# Nanobody designs against a Sphingomonadales DUF4177 domain-containing protein

Target: MSAGKEFLAWDYHFASEGHSVPSPEFLRTKLTEFYEQGWSLVSAVPYTERGQEGFTTGIMHYLDRVIRP

Starting nanobody, numbered sequentially: QVQLVESGGGLVQAGGSLRLSCVVSGSDFSGYDYGWYRQAPGKQRELVAAILTTGTTFYVDSVKGRFTISKDNAKKTVYLQMNSLKPEDTADYFCNLQSPYSTRRQVWGQGTQVTVSS

Backbone model:
Amino acid sequence: MSAGKEFLAWDYHFASEGHSVPSPEFLRTKLTEFYEQGWSLVSAVPYTERGQEGFTTGIMHYLDRVIRP
Amino acid sequence: QVQLVESGGGLVQAGGSLRLSCVVSGSDFSGYDYGWYRQAPGKQRELVAAILTTGTTFYVDSVKGRFTISKDNAKKTVYLQMNSLKPEDTADYFCNLQSPYSTRRQVWGQGTQVTVSS
Repeated sequence: MSAGKEFLAWDYHFASEGHSVPSPEFLRTKLTEFYEQGWSLVSAVPYTERGQEGFTTGIMHYLDRVIRP
Repeated sequence: QVQLVESGGGLVQAGGSLRLSCVVSGSDFSGYDYGWYRQAPGKQRELVAAILTTGTTFYVDSVKGRFTISKDNAKKTVYLQMNSLKPEDTADYFCNLQSPYSTRRQVWGQGTQVTVSS
């Protein structure tokens, strides 16, 4: 109970970037930066924007981090 | 209201250099990721370079070693130094501000045209 966790959601909507697929290099860069700040990836969930059925338009990333006293 | 204003575009011969500037107003400048994008006629807008809140930079392969993104927190300005320009670099260049937590929360500048003649 001394250590807690905090949570972060990173919304990578690659369609907003003008891309139909995620950029692997950009994704790696962002995730590495989160890792350097102490975050760990818990889950990544692809999603489709309303009205865009049949297309994945983004990936929601859920991360956690231990809070050290 | 957050606003981004690009400048520094123009006509340049192949092999030349240009420096683009993007002045940001109406925000906490240091809390965002910044990017330069380009769009050639008839093509999709593509990311060229990004600088993250931590100062980490990203470049697409076609510009690595030729372009440098940087920022000046005191002037609230993002730069793109473009060296060894090629005709293929001809495009409208746009500055972009994004939340580090969502690419949906973004603001665009109006763009500045770069034309590289052979």

All structures and binding outcomes here were computed, not measured.

## Tyr101Lys + Ser102Ala + Thr103Arg + Arg104Ile

These CDR3 residues lay along a target strand. Tyr101 and Thr103 paired their backbones with its Asp11, Ser102 hydrogen-bonded to it, and Arg104 formed salt bridges with Asp11 and Glu49. The mutations produced far weaker predicted binding than the starting design, which remained the current lead. No reliable pose emerged, so no single mutation could be blamed.

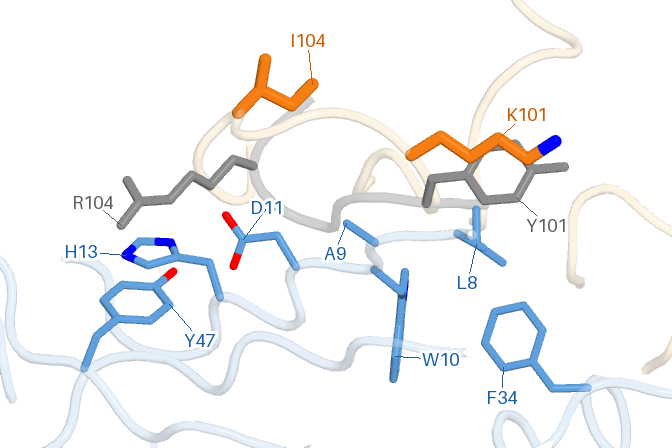
Arg104Ile and Tyr101Lys near target Leu8, Asp11 and His13, with old side chains gray, new ones orange and target residues blue. In every panel, a dashed line is a polar contact in that particular model; only those that persist from model to model count as bonds in the text.

## Thr54Ser

In CDR2, Thr54 hydrogen-bonded to and rested against Glu33 on the target's helix. According to the prediction, this variant bound about as well as the current lead, and it was not kept. Serine retained the hydrogen bond without the packing, suggesting that the methyl group was dispensable.

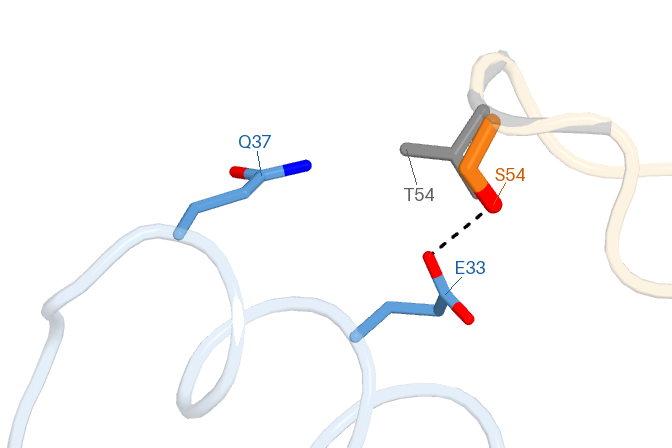
Thr54Ser beside target Glu33 and Gln37.

## Arg104Gln

Besides its salt bridges, Arg104 lay against target His13 and hydrogen-bonded to Tyr47. Were the binder to take on glutamine here, the expected result would be a loss of binding. Gln104 made no lasting target contact, probably because a shorter, neutral side chain could not bridge the acidic residues.

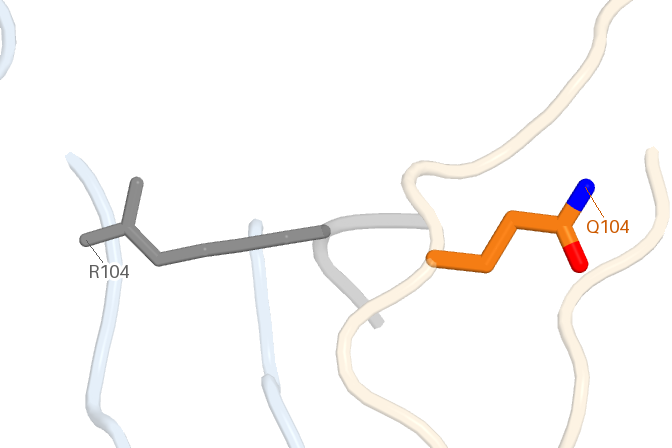
Arg104Gln, with the old binder laid onto the new pose and no target residue close enough to draw.

## Thr56Lys + Thr103Ser + Arg104Lys + Gln106Leu

Thr56 hydrogen-bonded to target Glu33, Thr103 and Arg104 held the strand, and Gln106 grazed Ser16 and Glu17. With these mutations applied, predicted binding was greatly reduced. The model found no dependable pose, even with a positive charge preserved at 104.

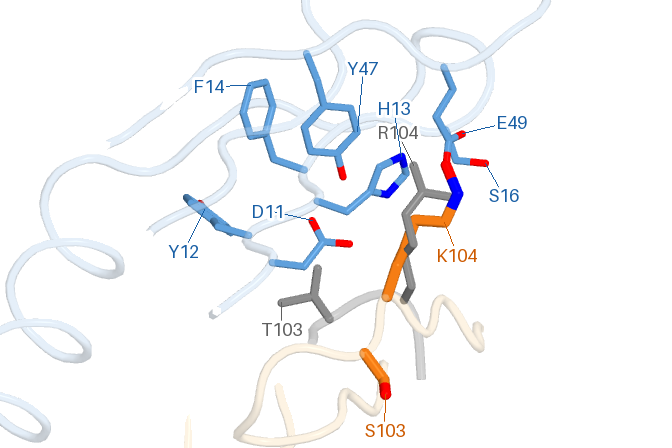
Arg104Lys and Thr103Ser near target Asp11, Tyr12, His13 and Glu49.

## Thr56Leu

Thr56 in CDR2 offered only its hydrogen bond to target Glu33. The mutation produced tighter predicted binding, and this design became the current lead. Leucine lay across Thr29, Thr32 and Glu33 of the helix, while binder Thr53 gained a backbone hydrogen bond with Glu33. Covering the helix's nonpolar atoms apparently outweighed the lost polar contact.

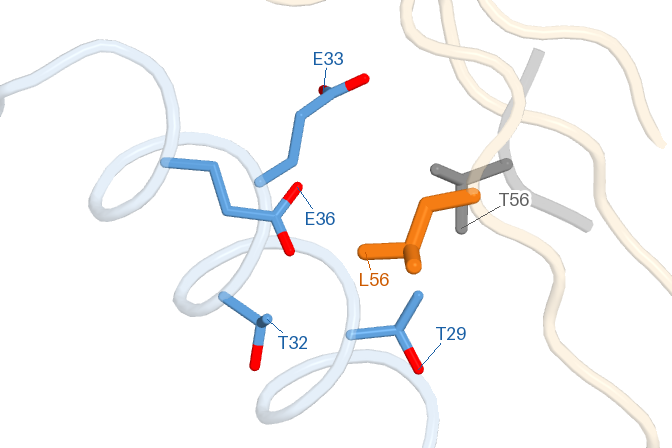
Thr56Leu against target Thr29, Thr32, Glu33 and Glu36.

## Thr103Met

Thr103 paired with the backbone of target Asp11, touched Tyr12 and hydrogen-bonded to the His13 backbone. The variant was predicted to bind far worse than the current lead. Methionine reached more surface, including target Glu17 and Phe26, but lost the His13 hydrogen bond. Extra packing seemed a poor substitute for threonine's hydroxyl and compact, strand-favoring shape.

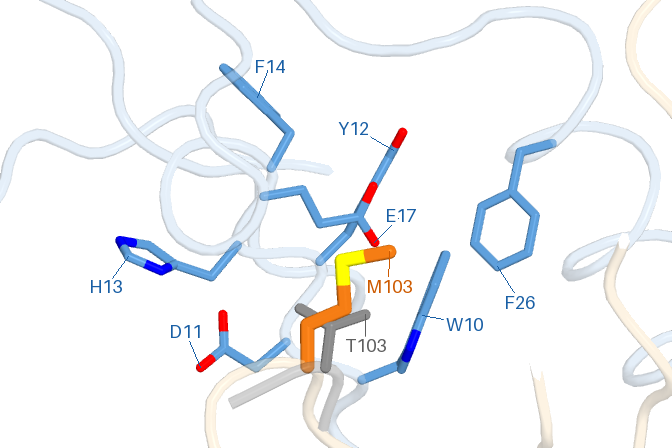
Thr103Met among target Tyr12, His13, Glu17 and Phe26.

## Thr57Ser + Phe58Tyr + Tyr101Trp + Ser102Pro

On the target's helix, Thr57 skimmed Thr29, and Phe58 covered Glu25, Phe26 and Thr29. In CDR3, Tyr101 contacted target Leu8 and Phe34, while Ser102 brushed Trp10 and Asp11. Taking on these mutations brought a large predicted loss of binding. No credible pose remained. Proline may have distorted the strand pairing, but it was not tested alone.

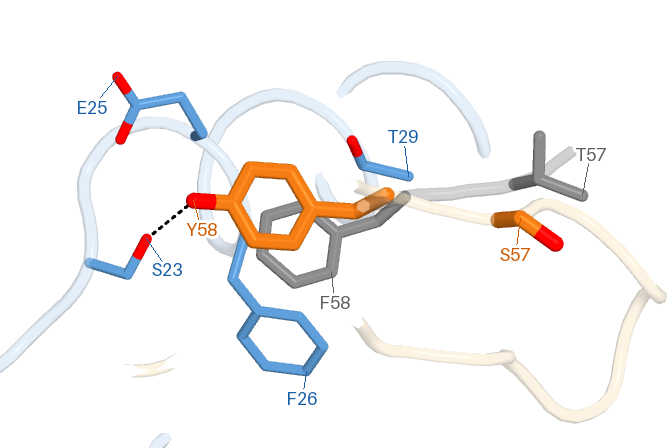
Phe58Tyr and Thr57Ser near target Glu25, Phe26 and Thr29.

## Asp33Glu + Ala50Leu + Tyr101Asp + Arg104Glu

The binder's Asp33, in CDR1, formed a salt bridge with target Lys30, and Ala50 grazed Phe26. Tyr101 and Arg104 flanked target Asp11. With this set applied, modelled binding fell sharply. The pose was unresolved, plausibly because the new CDR3 acids repelled Asp11 and Glu49.

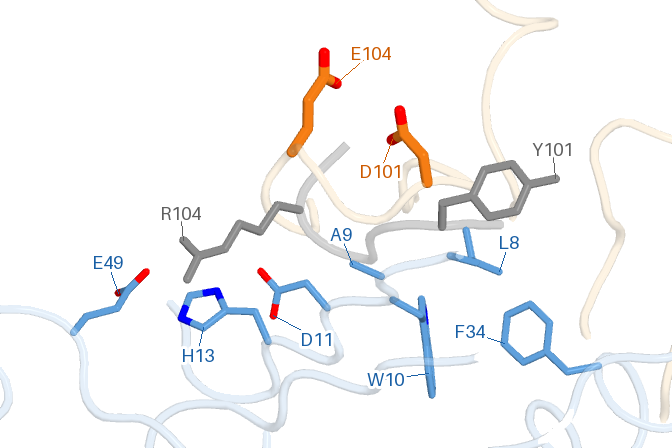
Tyr101Asp and Arg104Glu near target Leu8, Asp11 and Glu49.

## Leu56Arg + Thr57Glu + Thr103Ser + Arg104Ser

Leu56 covered the target's helix, Thr57 barely reached it, and Thr103 and Arg104 gripped the strand. The combination produced much weaker predicted binding. Arg56 gained salt bridges to target Glu33 and Glu36, while Glu57 found no stable partner. The serines made hydrogen bonds along the strand but gave up the Tyr12 packing and the strand-side salt bridges, which may have outweighed the gains.

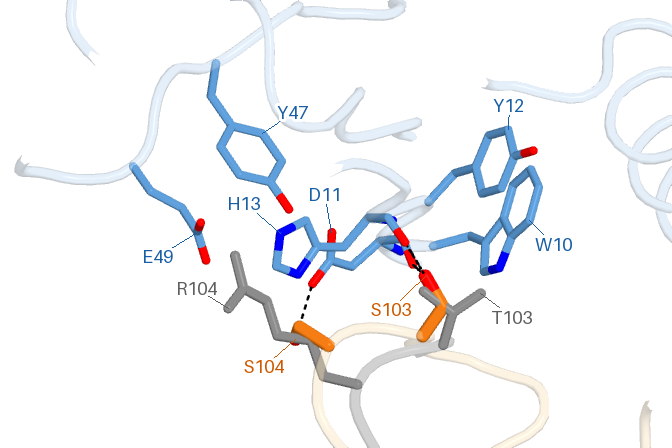
Thr103Ser and Arg104Ser near target Asp11, Tyr12, His13 and Glu49.

## Thr103His

Thr103 linked the target backbone at Asp11 and His13. According to the prediction, the histidine variant bound far worse than the current lead. It kept the Asp11 pairing and Tyr12 contact but, like methionine, lost the bond to His13, again pointing to a need for a small hydroxyl-bearing residue.

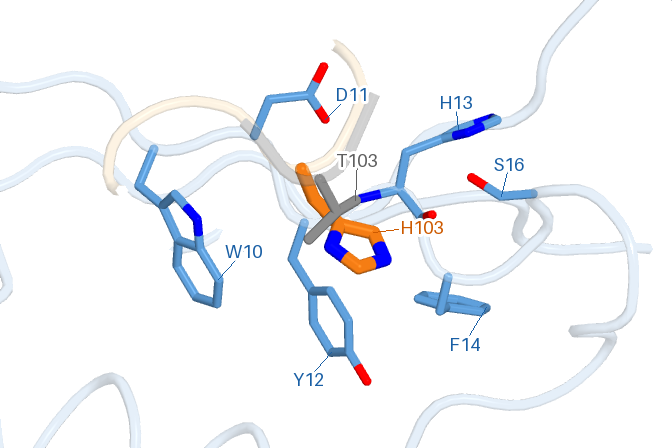
Thr103His beside target Asp11, Tyr12 and His13.

## Asp33Glu + Leu56Arg + Thr103Ser + Arg104Ser

Binder Asp33 paired with target Lys30, Leu56 sat on the helix, and Thr103 and Arg104 engaged the strand. Adopting these mutations meant a predicted loss of binding. The new glutamate kept the Lys30 salt bridge, and Arg56 again reached target Glu33 and Glu36. However, binder Thr53 lost its hydrogen bonds to the helix, and the serines again left the strand with fewer contacts, either of which could explain the decline.

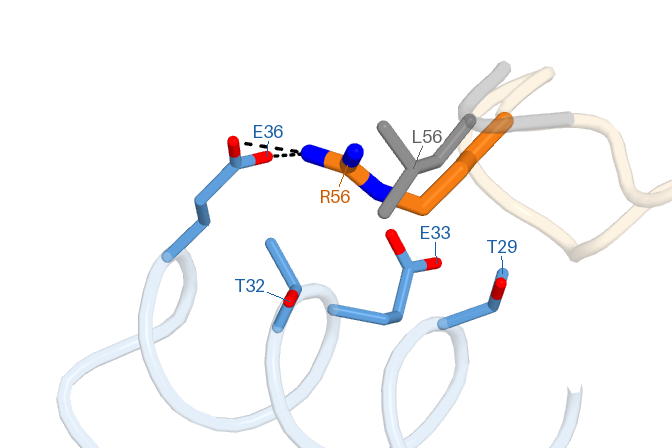
Leu56Arg near target Thr29, Thr32, Glu33 and Glu36.

## Tyr101Lys

Tyr101 rested on target Leu8 and Phe34 and paired with the Asp11 backbone. With lysine in its place, predicted binding was reduced. The backbone pairing and Leu8 contact survived, but the Phe34 contact did not. A flexible, charged chain probably suited this hydrophobic patch less well than a ring.

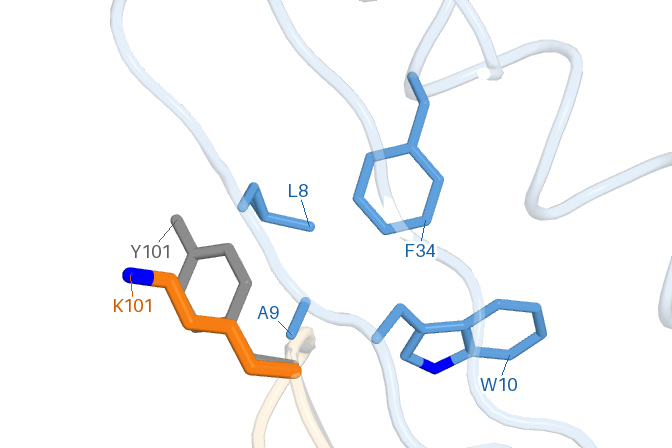
Tyr101Lys beside target Leu8 and Phe34.

## Leu52His + Tyr101Met + Thr103His + Arg104Met

Leu52 in CDR2 lay against target Thr29, Lys30 and Glu33, and the other residues lined the strand. These mutations produced far weaker predicted binding. No trustworthy pose was found, in keeping with the earlier cost of Thr103His alone.

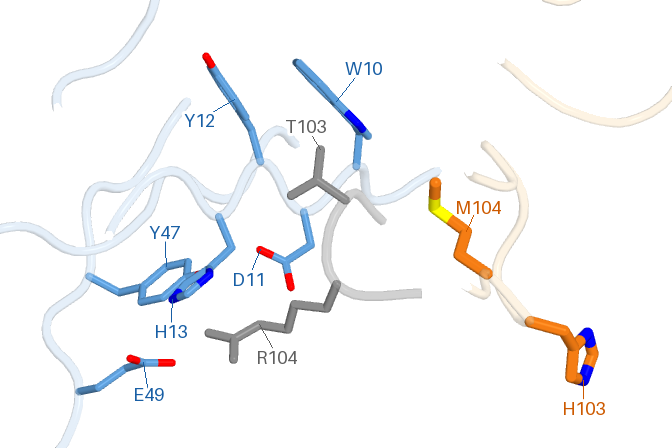
Thr103His and Arg104Met near target Asp11, His13 and Glu49, with the variant laid onto the earlier design's pose.

## Ser102Pro + Thr103Asp

Ser102 lightly touched target Trp10 and Asp11, while Thr103 bonded to the strand's backbone. The variant was predicted to bind far worse than the current lead. It had no convincing pose. Proline's rigid backbone and an acid near target Asp11 were both plausible causes.

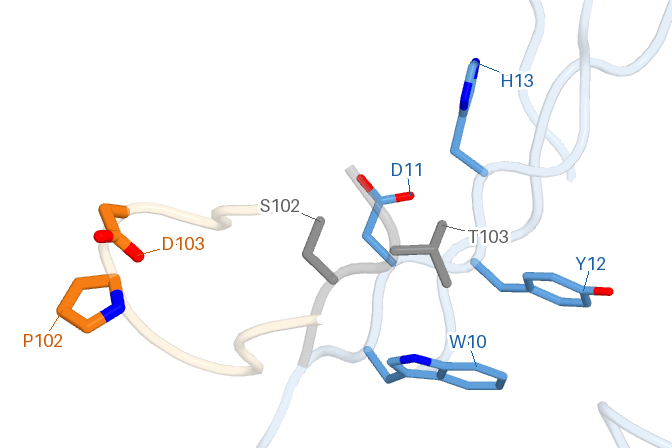
Thr103Asp and Ser102Pro near target Trp10 to His13, with the variant laid onto the earlier design's pose.

## Leu52Val + Thr54Ser + Thr57Gln + Phe58Thr

These CDR2 residues faced the target's helix, with Leu52 on Thr29, Lys30 and Glu33, Thr54 bonded to Glu33, Thr57 grazing Thr29, and Phe58 over Glu25, Phe26 and Thr29. Taking on the set improved predicted binding, making it the current lead. Thr58 hydrogen-bonded to target Thr29 and the Glu25 backbone, and binder Ala50 now pressed against Phe26. Smaller side chains may have let the loop settle more snugly, though no mutation could be credited individually.

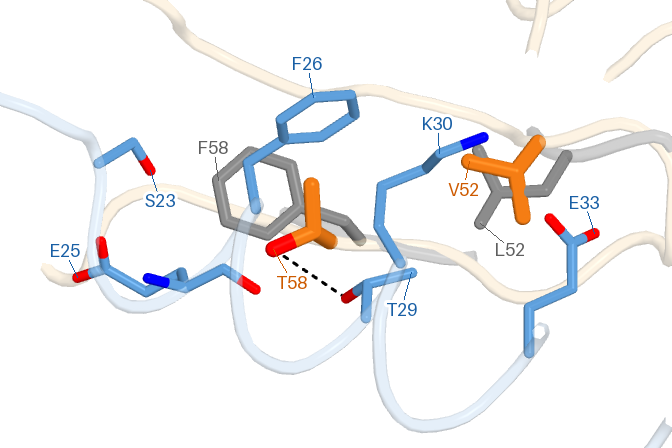
Phe58Thr and Leu52Val along target Glu25, Phe26, Thr29 and Glu33.

## Val52Leu + Gln57His + Ser102Asn + Thr103Lys

Val52 contacted target Thr29 and Glu33, Gln57 skimmed Thr29, and Ser102 and Thr103 hydrogen-bonded to Asp11. With these mutations applied, expected binding was greatly reduced. Leu52 touched more of the helix, but Asn102 and Lys103 only brushed the strand. The lost strand pairing was the likeliest cause.

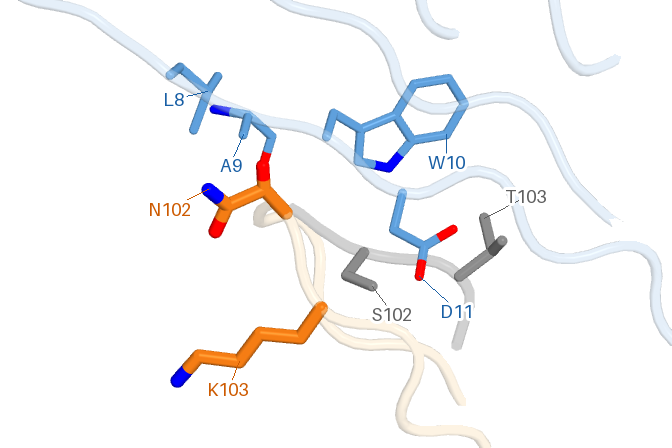
Thr103Lys and Ser102Asn near target Trp10 and Asp11, with the old binder laid onto the new pose.

## Thr58Ala + Tyr59Phe

Thr58 hydrogen-bonded to target Glu25 and Thr29, while Tyr59 scarcely reached Glu25. The pair produced tighter predicted binding and was carried into the current lead. Ala58 nestled against Glu25 and Thr29, Phe59 stayed peripheral, and binder Val52 gained contact with target Lys30. The hydrogen bonds at 58 were evidently dispensable, but the contacts did not clearly explain the gain.

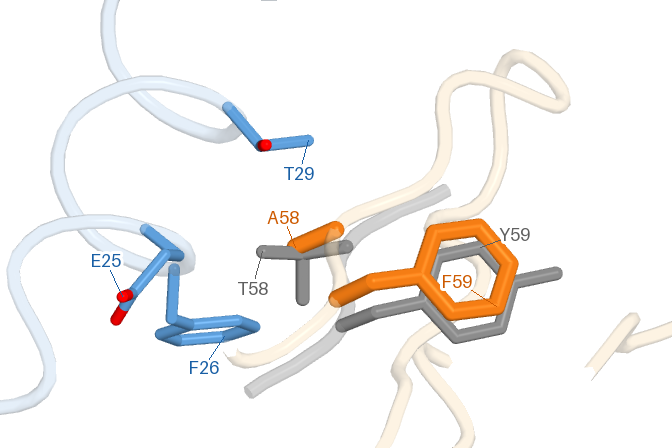
Thr58Ala and Tyr59Phe near target Glu25, Phe26 and Thr29.

## Thr53Val + Ala58Thr + Ser102Phe + Arg104Val

Thr53 hydrogen-bonded to target Glu33, Ala58 touched Glu25 and Thr29, and Ser102 and Arg104 both engaged Asp11. According to the prediction, this variant bound far worse than the current lead. Thr58 packed much as alanine had, but Val53 lost the hydrogen bonds, and Phe102 and Val104 held no consistent contact. Binder Arg105 picked up target Glu49, apparently too little to replace the missing polar anchors.

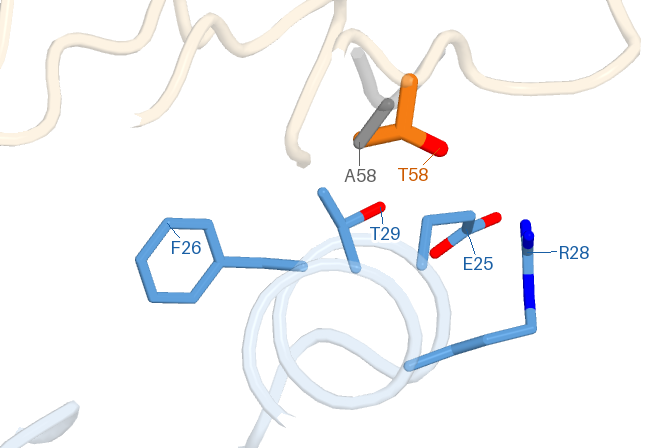
Ala58Thr near target Glu25, Phe26 and Thr29.

## Val52Leu + Leu56Thr

Val52 sat on target Thr29, Lys30 and Glu33, and Leu56 on Thr32 and Glu33. Restoring the starting residues brought a large predicted loss of binding. Leu52 kept the same partners, but Thr56 touched only Thr29, and binder Thr53 lost its bonds to target Glu33. This fitted the earlier suggestion that leucine at 56 helped seat the loop, although position 52 may also have contributed.

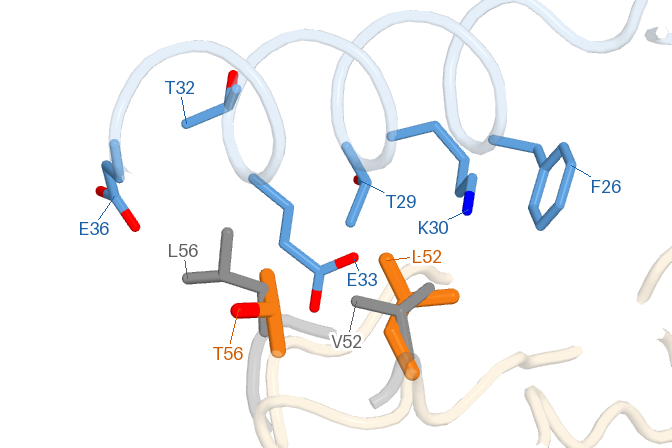
Val52Leu and Leu56Thr along target Thr29, Lys30, Thr32 and Glu33.

## The final design and what the target asks of a binder

The best design came from the Thr58Ala + Tyr59Phe step and differed from the start by Leu52Val + Thr54Ser + Thr56Leu + Thr57Gln + Phe58Ala + Tyr59Phe. It was predicted to bind far better than the starting nanobody, with moderate confidence in the modelled interface.

Final sequence: QVQLVESGGGLVQAGGSLRLSCVVSGSDFSGYDYGWYRQAPGKQRELVAAIVTSGLQAFVDSVKGRFTISKDNAKKTVYLQMNSLKPEDTADYFCNLQSPYSTRRQVWGQGTQVTVSS

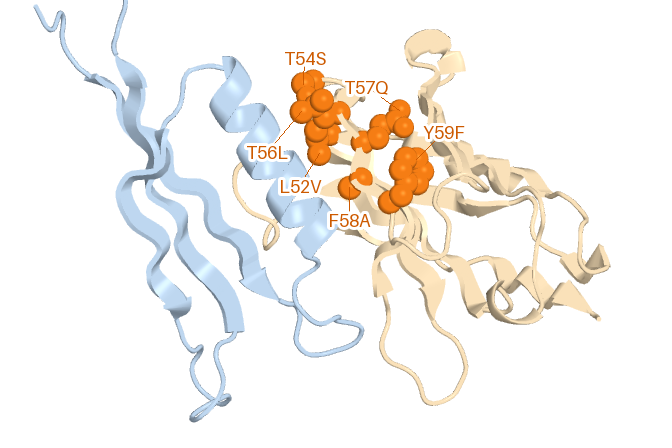
The final complex, with the target pale blue, the binder pale orange and side chains that differ from the start as orange spheres.

Along the target's Asp11 to His13 strand, the predictions favored leaving CDR3 intact: an aromatic Tyr101 against target Leu8, a compact Thr103 bonding to the backbone, and a long, positive Arg104 between target Asp11 and Glu49. Each lost ground when replaced alone.

On the target's helix, they favored hydrophobic Leu56 over Thr32 and Glu33, with hydroxyl-bearing residues at binder positions 53 and 54 also engaging Glu33. Small side chains at 52 and 58 accompanied the gains, though only in combinations, and binder Asp33 kept its salt bridge to target Lys30.

The predictions argued against bulky residues at 103 and against removing the arginine at 104. With less certainty, they also disfavored proline at 102, acids in CDR3, and trading strand contacts for new salt bridges on the helix.